Engineer: A lone phenylalanine sits among the lysines of the N-terminal loop of our target, a sequence from Bacteroidota RNA polymerase. The target reads: MKQTILFKRKKTVPISEADLIELAKQDHRHFGVLYERYFEQMYRFIFKRLGGNEEVAGDVVQQTFIKAMANLNQYEDRGLPFTAWLYRIAQNEVNMFFRSQKKHYFVEINDRQLAGIVEEATGSTAFSQEDIDQLIAIINNLEETQLDLIELRFFQGMSFREIADIYSISEANAKMRLYRLLEKIKLQWNKTL

The starting design, a helical minibinder of 84 residues, reads: MTPLEKEVSKAYDEFLAAANKKLNQILNVDSKKEAKRIKEQLDDIFDSFMLQYGAKADHEIYAEVQEFFANMSLVANRAIKKKQ

In silico complex, binder last:
């Protein structure tokens, strides 16, 4: 029996993300569709985290997608969105850029973002520039995984559900991890008084 | 339309015609080995378009060619699986 199928320019049929990921795992030529779907989203995420540096953001987003393509076989669909997995890679690339600055990196953040950390850590909404400098010093001495959690919650404004998706943990576990970290920061803050 | 836009639009039409032809050959051969060989020819048609026009095409054409190749590959791979 003879079969005939004809694809035409005006009839786009969206391929499902699951089928596309499976194709791209088998043949990386299909990864370009994933790149096109998520480029702007990842660029905005990275650009914000780099304090608005367009040139560096372009480089970091390219490294993000290179790493995503190279590690695509490690992505497991356990109900975790592909975007959550991409955000984890993007986070790592931003952290690698800051580490390459010989461990003297400062996150360009506004006072409102810092105020959120202080309020959750200490219960206070009033703070001085000396308080801000002290908090920055404490944050800069955190372990990489602790710093990642602070950046996701306070600098990127992610919900606990979004953080949980990135780490493949429960929302309750994500809350618990953050609150333990804030208590550690609070303890360090009080010891310097 | 600019001369480059006309050239890219013609290349897009040629891609679709050639790719559709290879896809239908895959659907109608009995041999899995032959169907896989024809799939490699479909892959080559895509690679040739992307090498020559990937940077020159506007984003709409670029995205459409990639999506057609993905959909054609999905259909082709399923058909190949069923062959002897």
């Amino acid at each position: 029996m003879k079969q005939t199928i004809l694809f035409k320019r005006k009839k786009t049929v969206p391929i499902s993300e699951a089928d596309l990921i499976e194709l791209a795992k088998q043949d990386h030529r299909h990864f370009g569709v994933l790149y096109e779907r998520y480029f702007e989203q990842m660029y905005r995420f990275i650009f914000k985290r780099l304090g608005g540096n367009e040139e560096v953001a372009g480089d970091v987003v390219q490294q993000t997608f290179i790493k995503a393509m190279a590690n695509l076989n490690q992505y497991e669909d356990r109900g975790l969105p592909f975007t959550a997995w991409l955000y984890r890679i993007a986070q790592n690339e931003v952290n690698m850029f800051f580490r390459s600055q010989k461990k003297h990196y400062f996150v360009e953040i506004n006072d409102r973002q810092l105020a959120g950390i202080v309020e959750e850590a200490t219960g206070s909404t009033a703070f001085s520039q000396e308080d801000i400098d002290q908090l920055i010093a404490i944050i800069n001495n955190l372990e990489e995984t602790q710093l990642d959690l602070i950046e996701l919650r306070f600098f990127q404004g992610m919900s606990f559900r979004e953080i949980a998706d990135i780490y493949s943990i429960s929302e309750a576990n994500a809350k618990m991890r953050l609150y333990r970290l804030l208590e550690k920061i609070k303890l360090q803050w009080n010891k310097t008084l | 339309m600019t001369p480059l836009e006309k050239e890219v639009s013609k290349a897009y039409d040629e891609f679709l015609a050639a790719a559709n032809k290879k896809l239908n050959q895959i659907l109608n051969v009995d041999s899995k080995k032959e169907a896989k060989r024809i799939k490699e020819q479909l892959d080559d048609i895509f690679d040739s378009f992307m090498l020559q026009y990937g940077a020159k095409a506007d984003h709409e054409i670029y995205a459409e060619v990639q999506e057609f190749f993905a959909n054609m590959s999905l259909v082709a791979n399923r058909a190949i699986k069923k062959k002897q």

How should I take the outcomes?

Analyst: Every structure and outcome comes from a computed prediction of the interface, and none is confirmed by experiment. Each binder mutant is compared with the template, meaning the best design so far.

Engineer: What does Phe46Thr do in helix 2?

Analyst: The starting design has no reliable placement on the target, so Phe46 has no assignable contacts. The mutant is about as good a predicted binder. It is also unplaced, and the template stays.

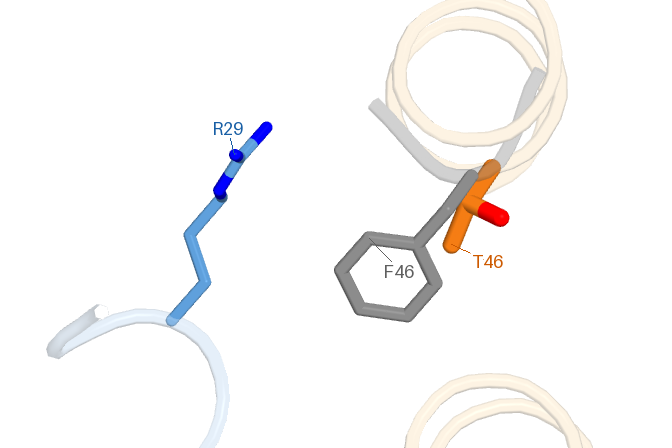
Phe46Thr near target Arg29, with the old side chain gray, the new one orange and target residues blue. Each close-up shows one of several predicted models, with close polar atoms joined by dashes; the text counts only contacts that most of the models share.

Engineer: And Tyr12Leu+Ile61Phe, in helices 1 and 3?

Analyst: Neither old residue has a known partner. This is a poorer predicted binder, and without a dependable pose, contacts cannot say why.

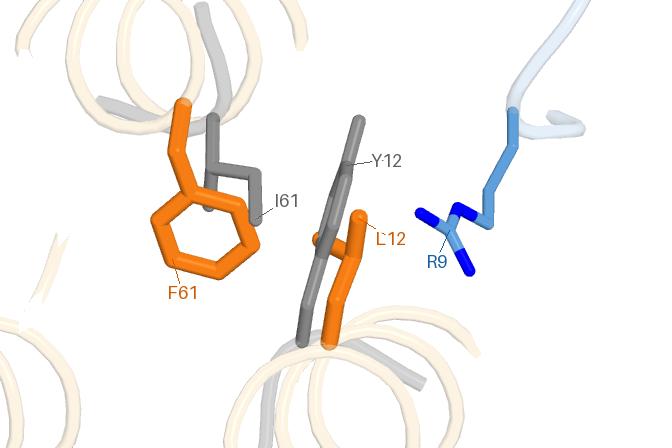
Tyr12Leu+Ile61Phe, shown with target Arg9.

Engineer: What about Asn20Asp+His59Lys, in the same two helices?

Analyst: Again there are no contacts to start from, and the result is a poorer predicted binder. Adding these opposite charges leaves the placement uncertain.

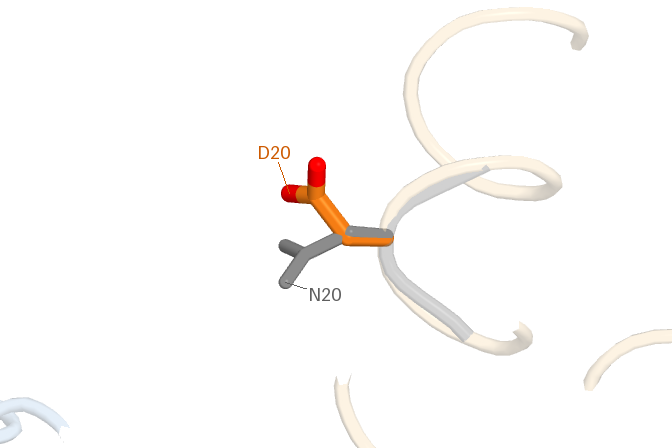
Asn20Asp, with the old binder laid onto the new pose and no target residue close enough to draw.

Engineer: How does Asp47Tyr+Glu67Tyr+Asn71Arg fare?

Analyst: Asp47 in helix 2 and the other two in helix 3 have no defined partners. Replacing them gives a poorer predicted binder. It remains unplaced, so the cause is unclear, and the starting design is still the template.

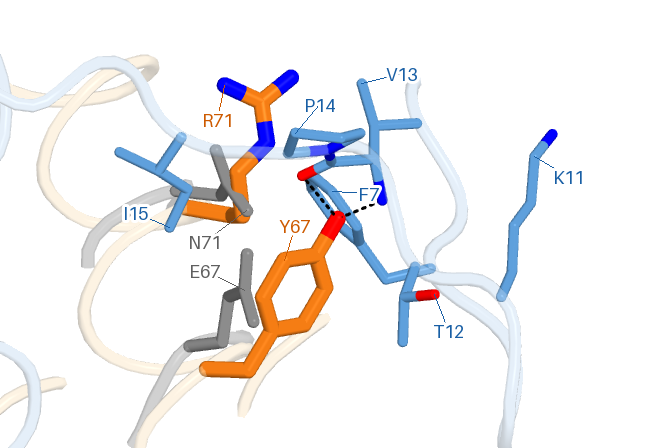
Glu67Tyr+Asn71Arg beside target Phe7 and Lys11 through Ile15.

Engineer: What happens with Phe68Gln+Phe69Tyr, in helix 3?

Analyst: Neither phenylalanine has assignable contacts. The mutant is a better predicted binder and becomes the template. It now adopts a credible pose, with Gln68 hydrogen bonding to target Thr12 and the backbone of target Lys8, and Tyr69 resting against target Arg29 and His30. An amide may suit the loop's exposed backbone, though the two substitutions are not separated.

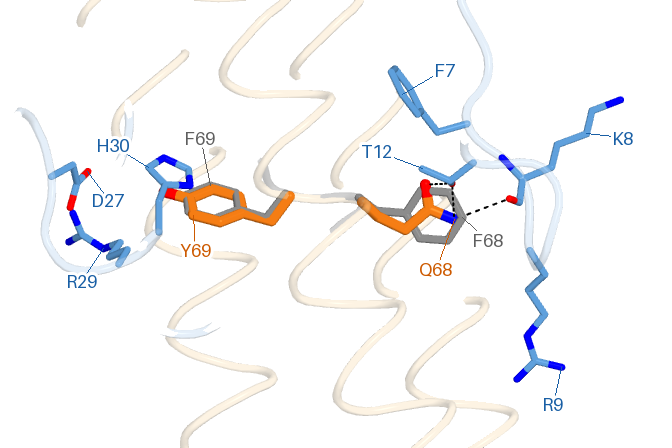
Phe68Gln+Phe69Tyr among target Lys8, Thr12, Arg29 and His30.

Engineer: Ser9Asp+Tyr69Phe changes helix 1 and restores one phenylalanine. What follows?

Analyst: Ser9 hydrogen bonds to target Arg9, and Tyr69 lies against target Arg29 and His30. The pair makes a better predicted binder and is carried forward. Asp9 forms a salt bridge with Arg9, while Phe69 keeps the tyrosine's partners. The charge pairing plausibly helps and the hydroxyl looks dispensable, but neither effect is isolated.

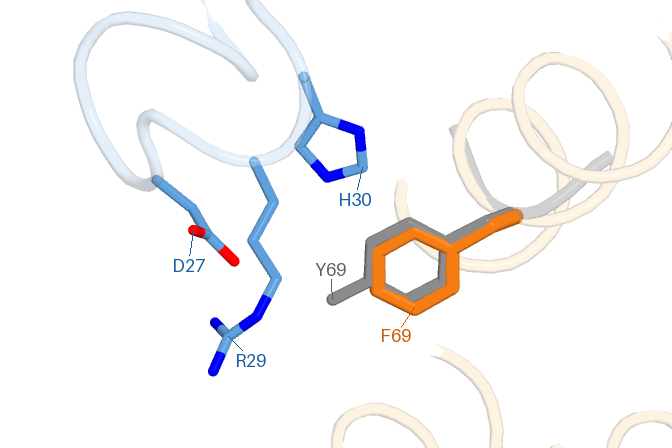
Tyr69Phe beside target Asp27, Arg29 and His30.

Engineer: And Asp13Tyr+Asn28Thr, both in helix 1?

Analyst: Asp13 also forms a salt bridge with target Arg9. Asn28 contacts target Lys2 and Gln3, hydrogen bonding to the latter's backbone. This is a far poorer predicted binder, and the reliable pose disappears. Tyrosine lacks the charge and threonine the amide, so the helix may lose its hold at two separate points.

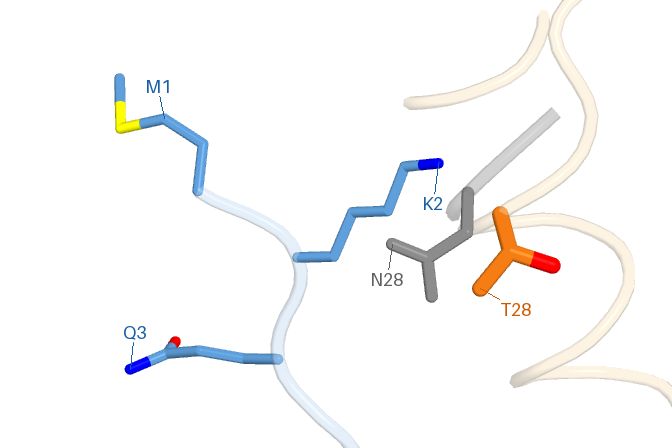
Asn28Thr beside target Met1, Lys2 and Gln3.

Engineer: What does Leu27Ile+Gln68Tyr do?

Analyst: Leu27, in helix 1, leans on target Gln3 and Ile5, while Gln68 bonds to the target's Lys8 backbone and contacts its Thr12. The mutant comes out a poorer predicted binder. Yet Ile27 keeps the same partners, and Tyr68 lies along target Phe7 through Arg9, bonding to the backbone of target Lys8 and Lys10. Elsewhere, binder Ser73 gains a hydrogen bond to target His30, and binder Asp47 loses its packing against target Arg29. These contacts do not readily explain the decline.

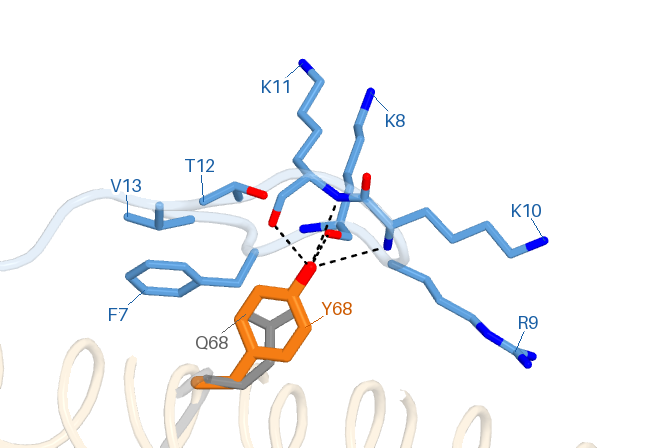
Gln68Tyr alongside the target loop from Phe7 to Val13.

Engineer: How about Asp43Ala+Ala70Ser?

Analyst: Asp43, in helix 2, touches target Arg29 but sits near the like charge of target Asp27. Ala70, in helix 3, grazes target Ile15, Leu23 and His30. Predicted binding is essentially unchanged, so the template stays. Ala43 removes the repulsion but hardly reaches Arg29, and Ser70 hydrogen bonds to His30. Binder Val75 gains contact with target Phe7, while binder Glu67 loses a salt bridge to target Arg37. Gains and losses may cancel.

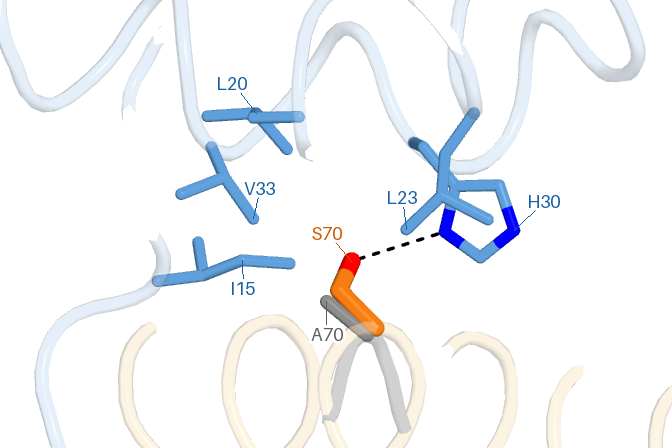
Ala70Ser among target Ile15, Leu20, Leu23, His30 and Val33.

Engineer: What comes of Gln66Ile, in helix 3?

Analyst: Gln66 only brushes Gly32, Val33 and Glu36 on a target helix. This mutant is a far better predicted binder and becomes the template. Ile66 settles against Val33 and Glu36, and binder Ser73 gains a hydrogen bond to target His30. Here one substitution earns the credit, probably because a branched hydrocarbon fits the surface around the valine better than a flexible polar side chain.

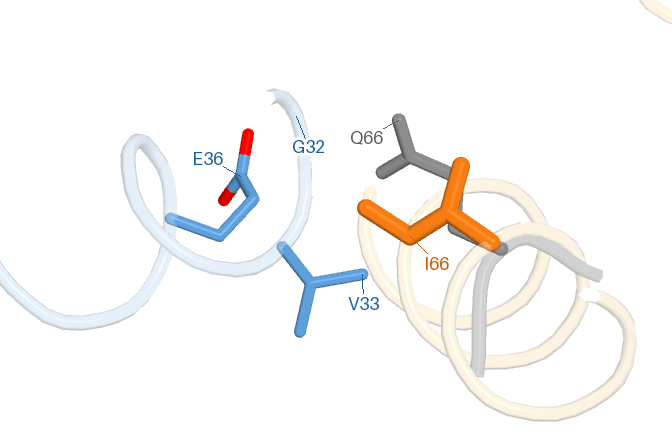
Gln66Ile facing target Gly32, Val33 and Glu36.

Engineer: And Ile38Leu+Ala63Val+Glu64Val?

Analyst: Ile38 in helix 2 and Ala63 in helix 3 make no consistent target contact. Glu64 touches target Lys10 and bonds to its backbone. The result is a better predicted binder, and all three are kept. Leu38 still has no regular partner, Val63 meets target Glu36, and Val64 sits against target Lys10 and Thr12.

Binder Tyr12 gains a bond to the Lys10 backbone, and binder Leu16 reaches target Phe7 and Lys8. Meanwhile, binder Glu67 loses its links to target Ile15 and Arg37, and binder Leu74 leaves Ile15. The added nonpolar packing may outweigh those losses, but no single substitution can be credited.

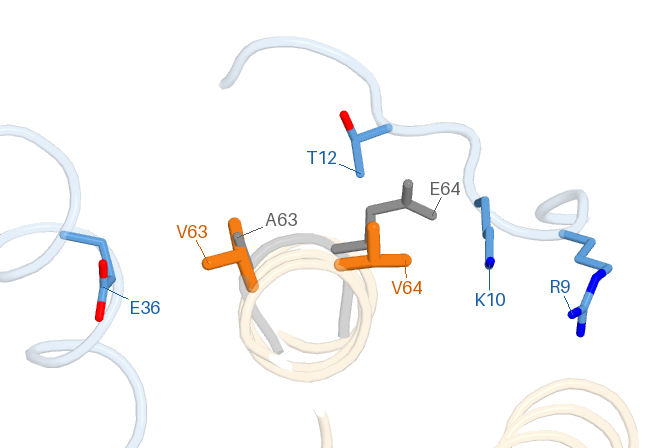
Ala63Val+Glu64Val with target Arg9, Lys10, Thr12 and Glu36.

Engineer: What does Leu23Tyr+Gln68Leu+Ala70Arg give?

Analyst: The binder's Leu23, in helix 1, touches target Phe7. Gln68 now bonds to the backbone of target Lys8 and Lys11, and Ala70 skims the target's Ile15, Leu23, His30 and Val33. A far poorer predicted binder results, with no trustworthy placement. Leucine cannot make the amide's bonds, and tyrosine or arginine may crowd its neighbors. Any of these could be responsible.

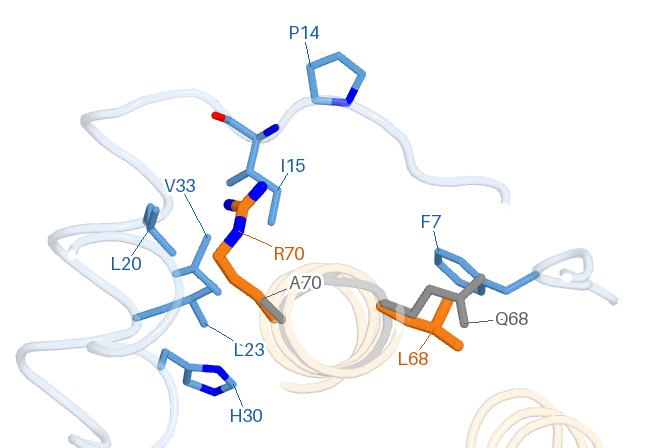
Gln68Leu+Ala70Arg laid onto the earlier design's pose, near target Phe7, Ile15, Leu23, His30 and Val33.

Engineer: And His59Arg+Val64Asp+Gln68Phe, all in helix 3?

Analyst: His59 hydrogen bonds to target Glu36, Val64 contacts target Lys10 and Thr12, and Gln68 holds the loop backbone. This one is a poorer predicted binder. Arg59 makes a salt bridge with Glu36, but Asp64 has no lasting contact, and Phe68 covers target Phe7 through Arg9 and Thr12 without hydrogen bonding. Binder Tyr12 and Leu16 lose their recent gains, although binder Leu74 regains target Ile15. A looser hold on the loop is the likely cost.

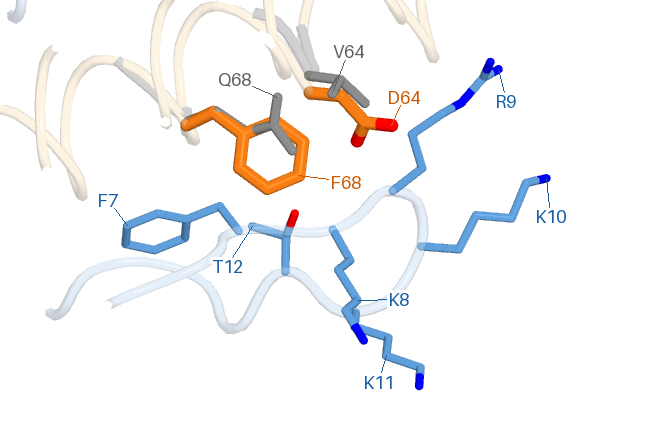
Val64Asp+Gln68Phe beside target Phe7 through Thr12.

Engineer: What about Leu27Phe+Arg78Pro?

Analyst: Leu27 contacts target Gln3 and Ile5, and Arg78, in helix 3, forms a salt bridge with target Asp19. Together the substitutions yield a poorer predicted binder. Phe27 retains only Ile5, and Pro78 loses the bridge and may distort its helix. Loop contacts also shift, with some new packing but no bonds from binder Tyr12 to target Lys10 or from binder Gln68 to target Lys11. Either substitution could contribute.

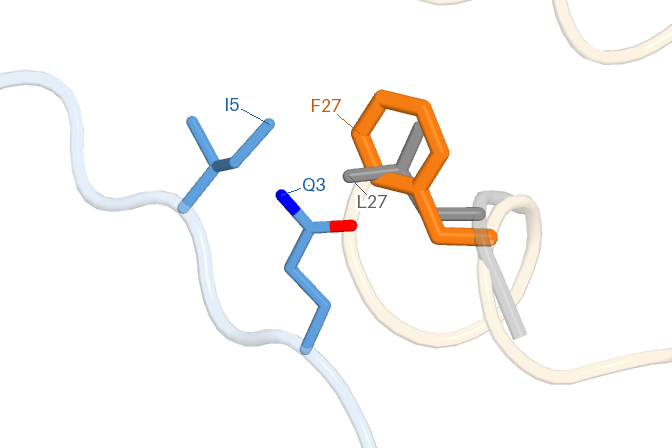
Leu27Phe beside target Gln3 and Ile5.

Engineer: How does Phe69Asp+Leu74Ile do, in helix 3?

Analyst: Phe69 rests on target Arg29 and His30, and Leu74 on target Asp19 and Leu23. The mutant is a far poorer predicted binder and can no longer be placed reliably. Both phenylalanine and tyrosine at 69 support a pose, so losing the ring is a plausible cause, though Ile74 may share the blame.

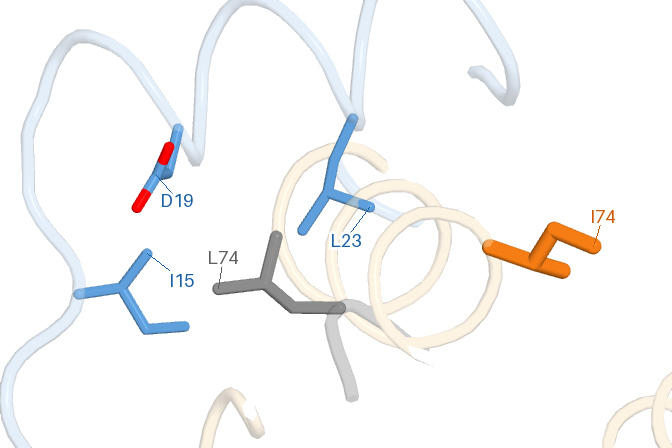
Leu74Ile laid onto the earlier design's pose, near target Ile15, Asp19 and Leu23.

Engineer: Which design is best overall?

Analyst: The one carrying Ser9Asp+Ile38Leu+Ala63Val+Glu64Val+Gln66Ile+Phe68Gln. It is a far better predicted binder than the start, with a confidently modelled interface. It reads: MTPLEKEVDKAYDEFLAAANKKLNQILNVDSKKEAKRLKEQLDDIFDSFMLQYGAKADHEIYVVVIEQFANMSLVANRAIKKKQ

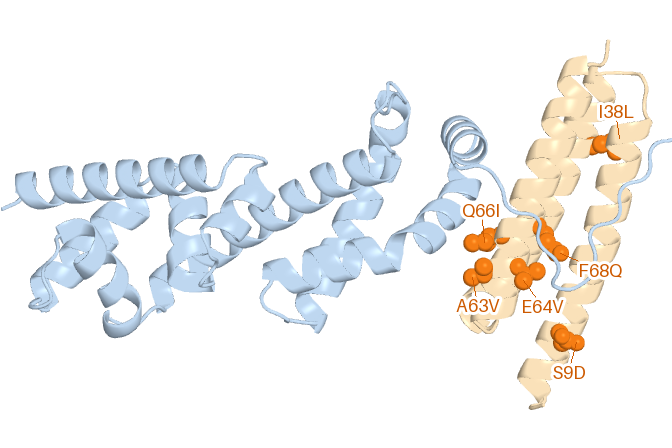
The final complex, with the target pale blue, the binder pale orange and side chains that differ from the start as orange spheres.

Engineer: So what does this target want from a binder?

Analyst: Along the target's basic loop, the predictions favor acids at binder positions 9 and 13 for target Arg9, and amides at 20, 24, 28, 68 and 71 to bond with the exposed backbone. Nonpolar binder residues Leu16, Leu23 and Met72 gather around target Phe7, and Val64 meets target Lys10 and Thr12.

Against the target's helices, they favor a branched hydrophobic residue at binder position 66, the clearest single lesson. They also point to an aromatic ring at 69, nonpolar side chains at 63 and 74, a small one at 70, and arginine at 78 for target Asp19.

They argue against replacing binder Gln68 with an aromatic residue or leucine, putting aspartate at 64 or 69, or giving up the salt bridges at 13 and 78. Those warnings come from combined substitutions, so each remains an inference.